How does a binder grip a surface that mixes greasy side chains, charged groups and the polar backbone of a β-strand? Each calls for a different partner, and all must be met within a small space. That is the problem posed by our target, an ABM domain-containing protein from Pseudomonadaceae, and our binder is a nanobody. Every structure and effect on binding here is computed, and none has been tested experimentally.

Target sequence: MQYAEEIHTAIRFAFDPERRQALLEGLAPRLAACLASHQGLLESSLEVGTDGDWLVQRSRWRSPQAAHQALGDGSCGAQLLGEAIWRYGARSVWFE

Starting nanobody: QVQLQESGGGLVQAGGSLRLSCAASGRTSSIDGMGWFRQAPGKEREFVAAIDWSSGSTKYVDSVKGRFTISRDNSKNTVYLEMNSLKPEDTAVYYCGAKTLEIIGPFKMYLEIYWGQGTQVTVSS

This is the structural model for those sequences.
């Protein structure tokens, strides 16, 4: 394990206010379930913008490899990031 | 900055067919996928279909499955929507969307959607 240290990820969704309900009620639970299905997830929380146009999913992972399994190419996380745009109407997704 | 130009909309009788086209220009190398959305009067814009640019994998909203087909021509940066068995409830402005992906660094990326101006599809009963 080249990266045995915990890491944090943040995924920010930006959207027009009319999409807020679709993202909060549709996308967010599916993303939480996807992340929670991975044993390397230590902690995760959703921050919702009081101004109504953004969400941030913040997660703590056992290792970089654990984060990659959940969010990398071919994963349920990567699929949901694309669906944020296509299905739920987000304008952008920033992942760091 | 991606610019999108839709064409192929119009008036058609119920049961008829139309083919929409959308050509992308500008910074097209960042395109990760393209798709179609529609907005009927008094309704929110809804997803219709999308195609992944590299794999060709497609997705459709349930209400159009079996009737609509999305396809692509990567050499022309163009996406098509073949619409068959059209119904009055398909009446809407159809918008082309291009999803871009920028990989900025390890665990850093940005996805964004660009919209066309829309093309009107009217299906009369």
């Amino acid at each position: 394990m080249q990266y045995a240290e915990e890491i944090h990820t943040a995924i920010r969704f930006a959207f027009d206010p009319e999409r807020r309900q679709a993202l909060l009620e549709g996308l967010a639970p599916r993303l939480a379930a996807c992340l929670a299905s991975h044993q390397g997830l230590l902690e995760s929380s959703l921050e919702v913008g009081t101004d109504g146009d953004w969400l941030v999913q913040r997660s703590r992972w056992r290792s970089p490899q654990a984060a990659h399994q959940a969010l990398g190419d071919g994963s349920c996380g990567a699929q949901l990031l694309g669906e944020a745009i296509w299905r739920y109407g987000a304008r952008s997704v920033w992942f760091e | 900055q991606v610019q999108l130009q839709e064409s192929g909309g119009g008036l058609v009788q119920a049961g008829g067919s139309l083919r929409l086209s959308c050509a992308a220009s500008g910074r097209t190398s960042s395109i990760d996928g393209m798709g179609w959305f529609r907005q009927a009067p008094g309704k929110e814009r809804e997803f219709v279909a999308a195609i992944d640019w590299s794999s060709g994998s497609t997705k459709y909203v349930d209400s159009v499955k079996g009737r609509f087909t999305i396809s692509r021509d990567n050499s022309k940066n163009t996406v098509y929507l073949e619409m068959n068995s059209l119904k009055p409830e398909d009446t809407a402005v159809y918008y082309c969307g291009a999803k871009t992906l920028e990989i900025i660094g390890p665990f850093k990326m940005y996805l964004e959607i660009y919209w066309g101006q829309g093309t009107q599809v009217t299906v009369s009963s």

Numbering runs sequentially along each chain and follows no antibody scheme. At the start, the nanobody's CDR3 loop lies along the target strand from R91 to E96, while framework residues F37 and F47 rest against W86 on a target helix. Every mutation is in the binder, and each trial is made on the running best and compared with it.

Q: Is A50V/Y110I a gain, a loss or neutral for binding?

A: A large predicted loss. Binder A50, in CDR2, sits against target W86, and Y110, in CDR3, lies on target S92 and W94. Valine adds bulk at the first site, and isoleucine removes an aromatic ring at the second. The variant has no reliable modelled pose, so we cannot see which matters.

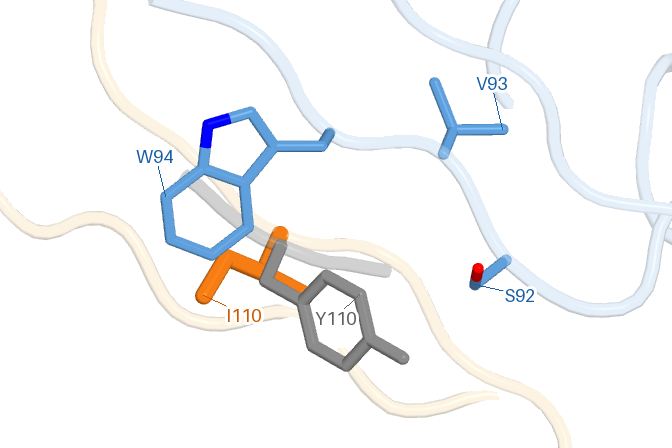
Y110I beside target S92, V93 and W94, with the old side chain gray, the new one orange and target residues blue. Throughout, dashed lines are the polar contacts of just the one model drawn; a bond that most other predictions lack is treated as absent in the text.

Q: What does G33A/L111I do to binding strength?

A: Predicted strength falls sharply. Binder G33, in CDR1, only grazes target W86. L111, in CDR3, nestles against target L81 and V93 and shares a backbone hydrogen bond with V93. Isoleucine is equally greasy but branches nearer the backbone, which might spoil that fit. With no dependable pose, the added methyl at 33 is just as suspect.

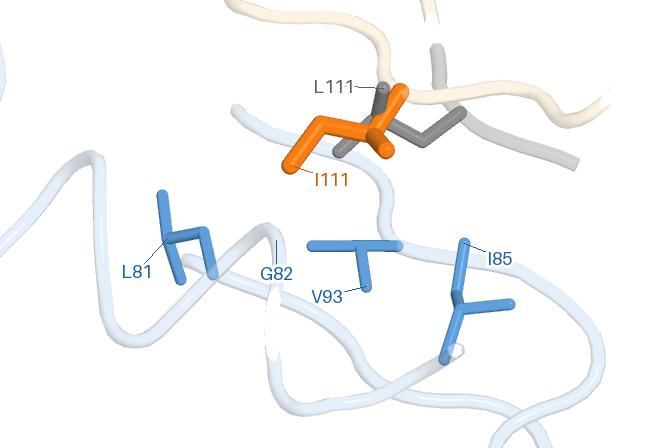
L111I among target L81, G82, I85 and V93.

Q: Does G35L/L111R damage binding?

A: It does; predicted binding suffers badly, and the placement is uncertain. Arginine brings a charge to the hydrophobic spot that L111 fills, which is plausibly costly. Leucine also enlarges CDR1 position 35, where glycine just brushes target W86.

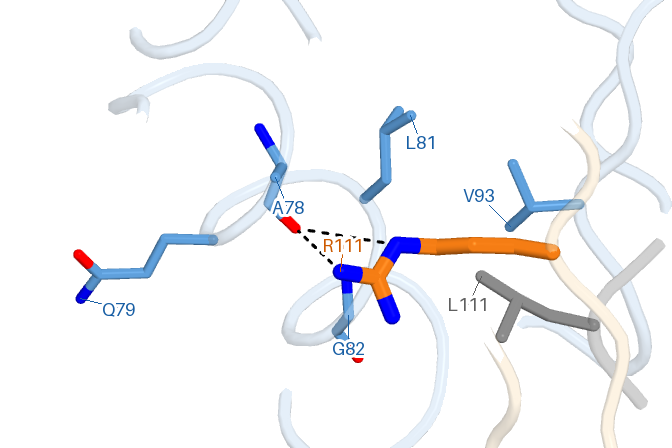
L111R near target A78, Q79, L81, G82 and V93.

Q: How does G97F/E112T look for binding?

A: Very poor in the prediction, with no trustworthy pose. Binder G97, at the base of CDR3, lightly touches target W86, and E112 leans on target S92. A phenyl ring may crowd the first site, while threonine shortens and neutralizes the second. We cannot separate the effects.

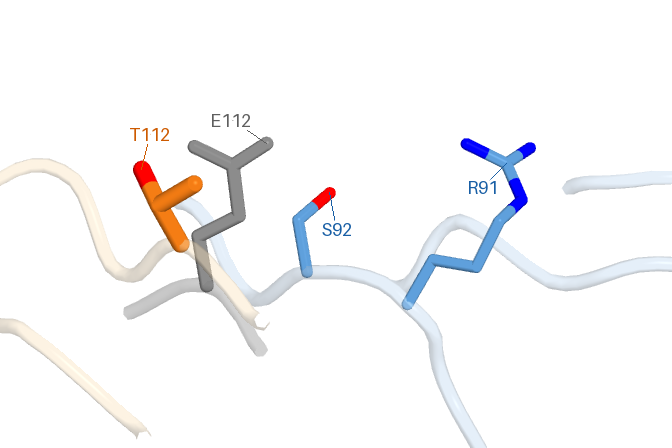
E112T, laid onto the earlier design's pose, beside target R91 and S92.

Q: Is G97V/K99L a better binder than the running best?

A: No, it is predicted to be far poorer, and its pose is unresolved. Binder K99, in CDR3, lies across target I85 and W86. Leucine keeps the hydrocarbon character but gives up reach and a polar tip. Valine, meanwhile, puts a branched side chain at 97 where there was none.

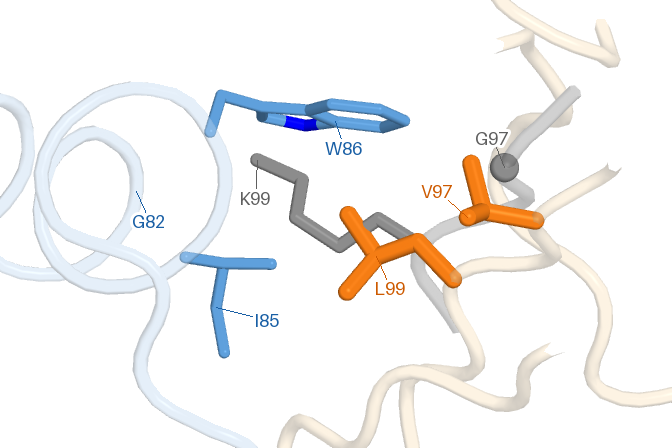
K99L and G97V near target G82, I85 and W86.

Q: Would you label G97K/F107Y a gain, a loss or neutral?

A: A heavy computed loss, again without a credible pose. Binder F107, in CDR3, contacts target P64, A67 and F95, a nonpolar setting that may not welcome tyrosine's hydroxyl. But aromatic, branched and charged replacements of G97 have now all accompanied large losses, hinting that space beside target W86 is tight there.

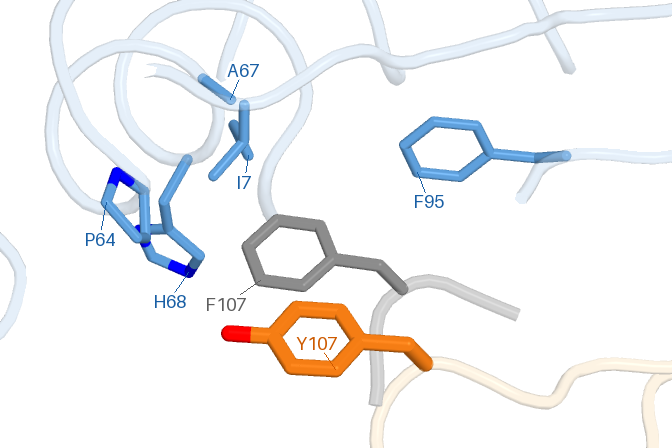
F107Y, laid onto the earlier design's pose, among target I7, P64, A67, H68 and F95.

Q: How does G35V/Y110M affect binding strength?

A: It drops steeply in the model, which finds no convincing placement. Methionine is hydrophobic but lacks the flat face that binder Y110 offers target W94. Valine also replaces the glycine bordering target W86, so the lost ring is only one possible cause.

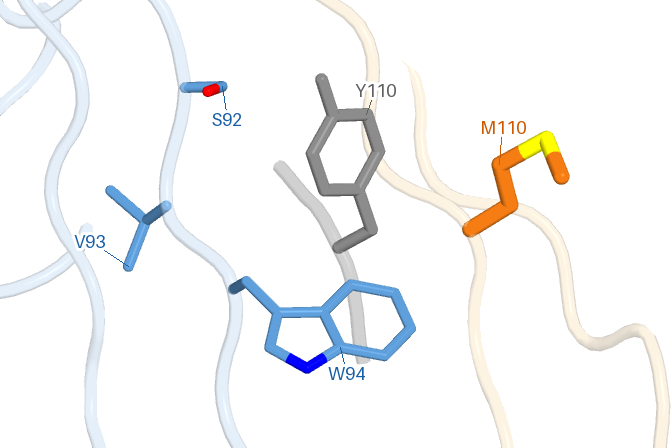
Y110M, laid onto the earlier design's pose, beside target S92, V93 and W94.

Q: Does M109G harm binding?

A: It doesn't; predicted binding improves greatly, and this becomes the running best. Binder M109, in CDR3, both leans on target F95 and pairs with its backbone. Glycine keeps the hydrogen bond, which needs no side chain. Binder L101 now meets F95, while I104 leaves target W94. Glycine's small size or flexibility probably lets the loop settle more comfortably against the strand.

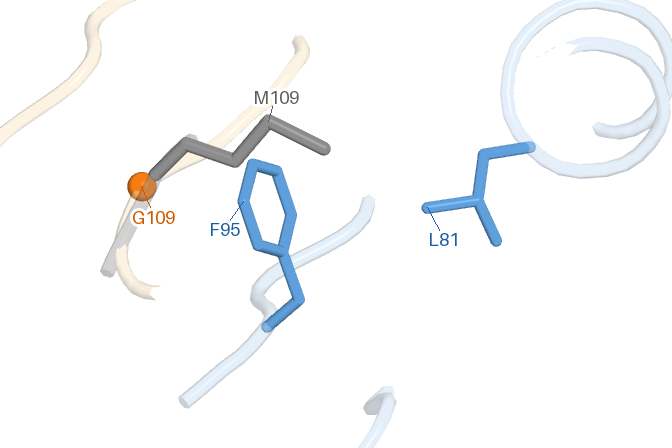
M109G near target L81 and F95.

Q: What is the outlook for G33R/A50S?

A: Poor; modelled binding deteriorates greatly. Binder R33 reaches target W86, and L111 picks up target F95, but S50 loses the steady contact that alanine had with W86. A small nonpolar group may suit that ring better than a hydroxyl, though arginine could also be responsible. New contacts alone guarantee nothing.

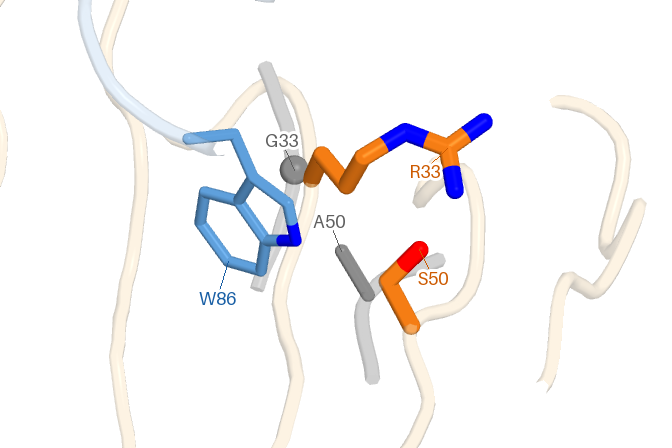
A50S and G33R beside target W86.

Q: Does A50Y/G109I outdo the running best?

A: No, it is expected to bind much less well, and no pose is secure. Tyrosine puts a large ring where binder A50 meets target W86. Isoleucine restores bulk and restricts the backbone where G109 pairs with target F95. Either could disturb the fit.

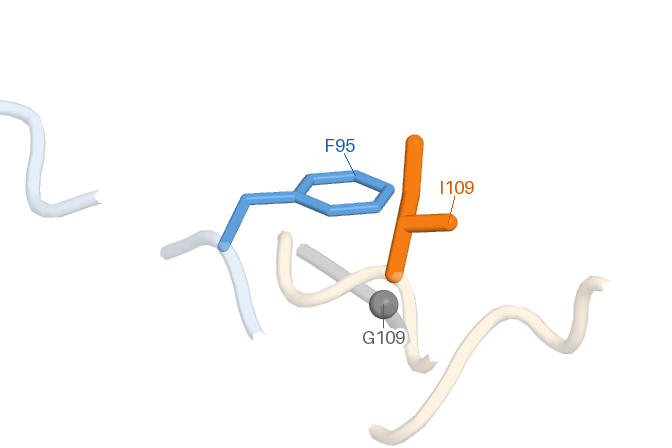
G109I, laid onto the earlier design's pose, beside target F95.

Q: Gain, loss or neutral: which is K99R/I104L?

A: A predicted gain, and both mutations are carried forward. Binder R99 keeps lysine's contacts with target I85 and W86 and adds a hydrogen bond to the backbone of target G82. In CDR3, L104 just brushes target W94, where I104 had no steady contact. Arginine's long stem and hydrogen-bonding tip offer the likelier explanation, but neither mutation is tested alone.

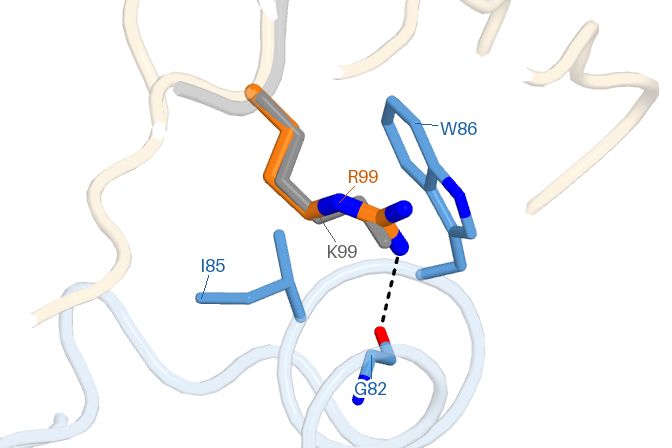
K99R against target G82, I85 and W86.

Q: What is the impact of G35R/Y110T on binding?

A: Predicted strength decreases. Binder T110 still touches target W94, as tyrosine did, and R35 now lies against target W86. However, binder F47 and A50 lose W86, and the salt bridge from binder E44 to target R19 disappears. Position 35 can evidently hold a long side chain, but perhaps only by displacing its neighbours from the target.

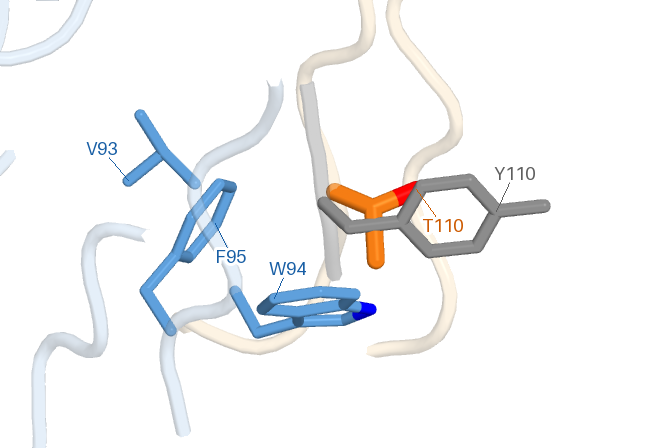
Y110T beside target V93, W94 and F95.

Q: Does L111M hurt binding?

A: It doesn't; computed binding is about the same, and the running best keeps leucine. Methionine preserves the backbone bond to target V93 and the contact with L81, trading packing on V93 for G82 and I85. Elsewhere, binder K59, L104 and F107 gain contacts with target E83, W94 and I11, respectively, to no net benefit. A flexible hydrophobic chain seems an adequate substitute here.

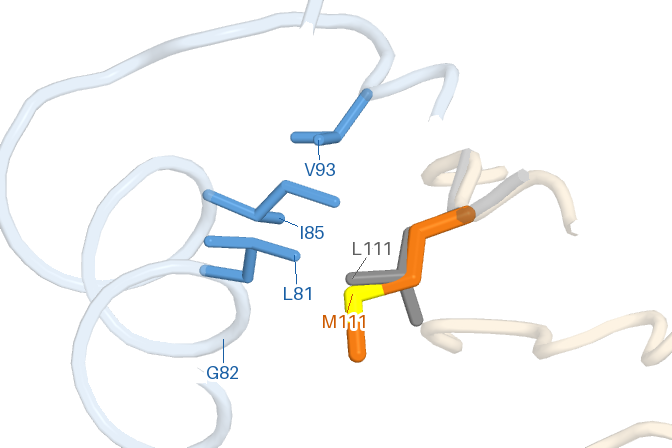
L111M among target L81, G82, I85 and V93.

Q: How does S30N/F107L look?

A: Promising: predicted binding improves, making this the running best. Binder F107 had been touching target I7, P64, A67 and H68, with a backbone bond to E96. Leucine gives up that bond and sits on helical A67, H68 and L71. Binder F47 also gains target R87, and K59 gains E83. Neither serine nor asparagine at CDR1 position 30 holds a target contact, so leucine's fit against the helix is the more plausible cause, though it is not isolated.

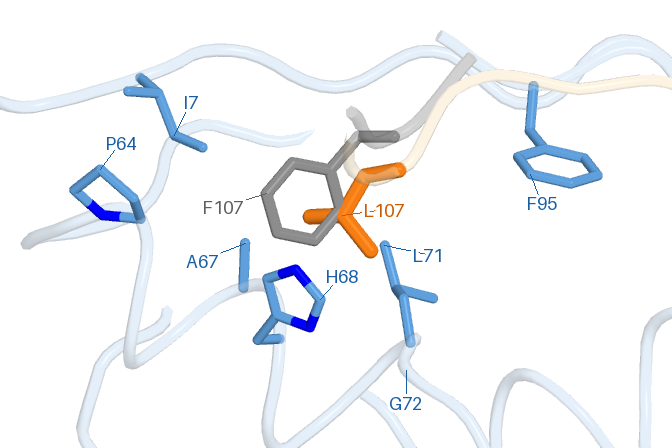
F107L among target I7, P64, A67, H68, L71, G72 and F95.

Q: Is G109W an improvement on the running best?

A: No, it is a poorer binder in the model. Tryptophan keeps the backbone bond to target F95 and adds packing on L81, V93 and F95, while binder L107 also reaches F95. Yet binder F47, K59 and R99 lose their packing on target R87, E83 and G82, respectively. Filling this space may pry the binder from that helix, consistent with glycine's advantage over methionine.

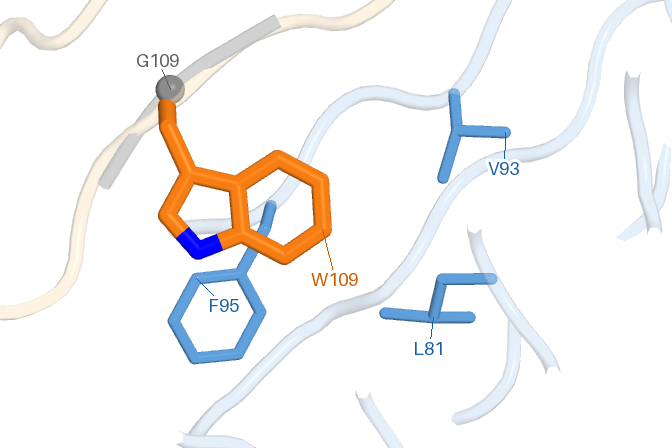
G109W against target L81, V93 and F95.

Q: Should G97R/Y110D count as a gain, a loss or neutral?

A: A large predicted loss, with no reliable pose. Aspartate replaces the binder ring lying on target S92 and W94 with a short, charged group. Arginine again enlarges position 97 beside target W86. Both look chemically unfavorable, but their shares are unknown.

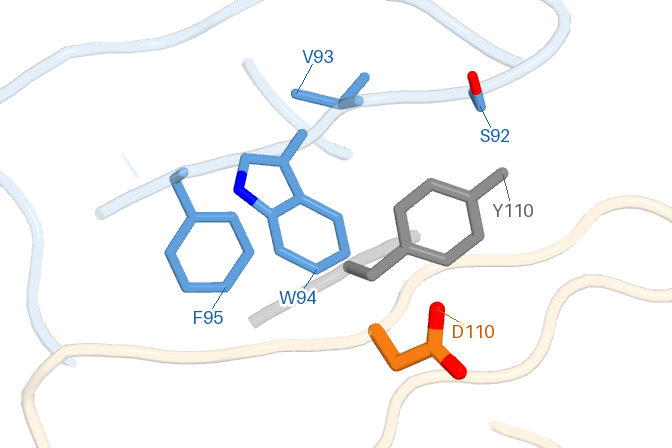
Y110D, laid onto the earlier design's pose, beside target S92, V93, W94 and F95.

Q: What happens to binding strength with L101V/L111Q?

A: It is predicted to decrease. In CDR3, the shorter V101 loses target F95, which binder L107 now touches. Q111 keeps the backbone bond to target V93 and adds a hydrogen bond to the backbone of L81, but loses leucine's packing on both. Binder F47 and K59 also release target R87 and E83. The new polar bond apparently does not repay the lost packing.

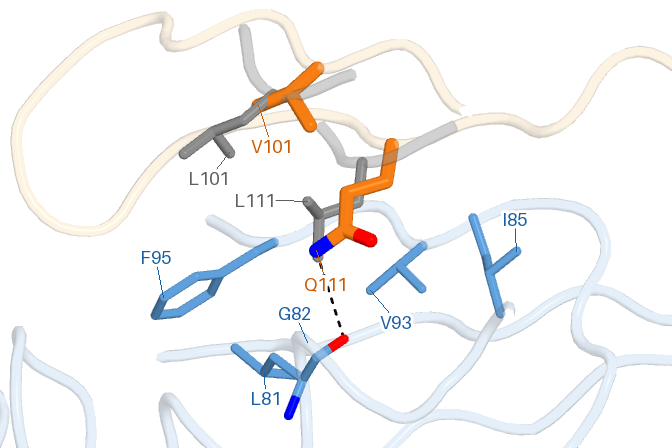
L111Q and L101V near target L81, G82, I85, V93 and F95.

The best design overall carries S30N/K99R/I104L/F107L/M109G. It is predicted to bind far better than the start, and its modelled interface is confident.

Final nanobody: QVQLQESGGGLVQAGGSLRLSCAASGRTSNIDGMGWFRQAPGKEREFVAAIDWSSGSTKYVDSVKGRFTISRDNSKNTVYLEMNSLKPEDTAVYYCGARTLEILGPLKGYLEIYWGQGTQVTVSS

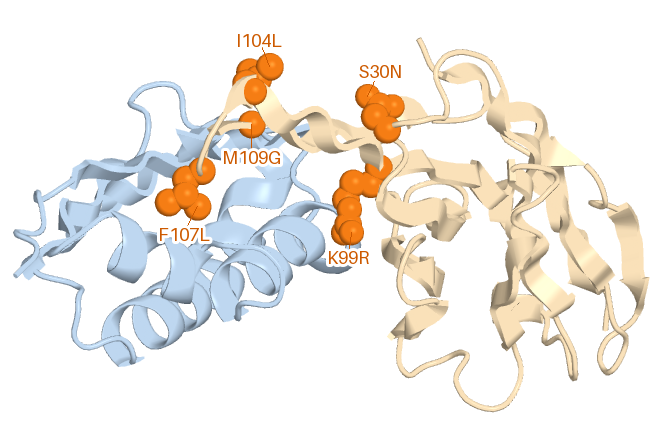
The whole final complex, with the target pale blue, the binder pale orange and side chains that differ from the start as orange spheres.

What, then, does this target want? Along its strand, the predictions favor backbone pairing of binder 109, 111 and 113 with target F95, V93 and R91. They prefer glycine at 109 and a hydrophobic leucine or methionine at 111. Around these, the best design places L101 on target F95, L104 and Y110 on W94, and L107 against A67, H68 and L71.

At target W86, the predictions favor a cradle of binder F37, F47, A50 and I113, together with a long R99 that also bonds to the backbone of target G82. Binder E44 supplies a charge partner for target R19.

They argue against bulk at 109, polar side chains at 111, and replacing A50, Y110 or the glycines at 33, 35 and 97. Only the first of these warnings rests on single mutations; the others come from pairs, many without a dependable pose. Above all, the predictions favor side chains that fit without dislodging the contacts around them.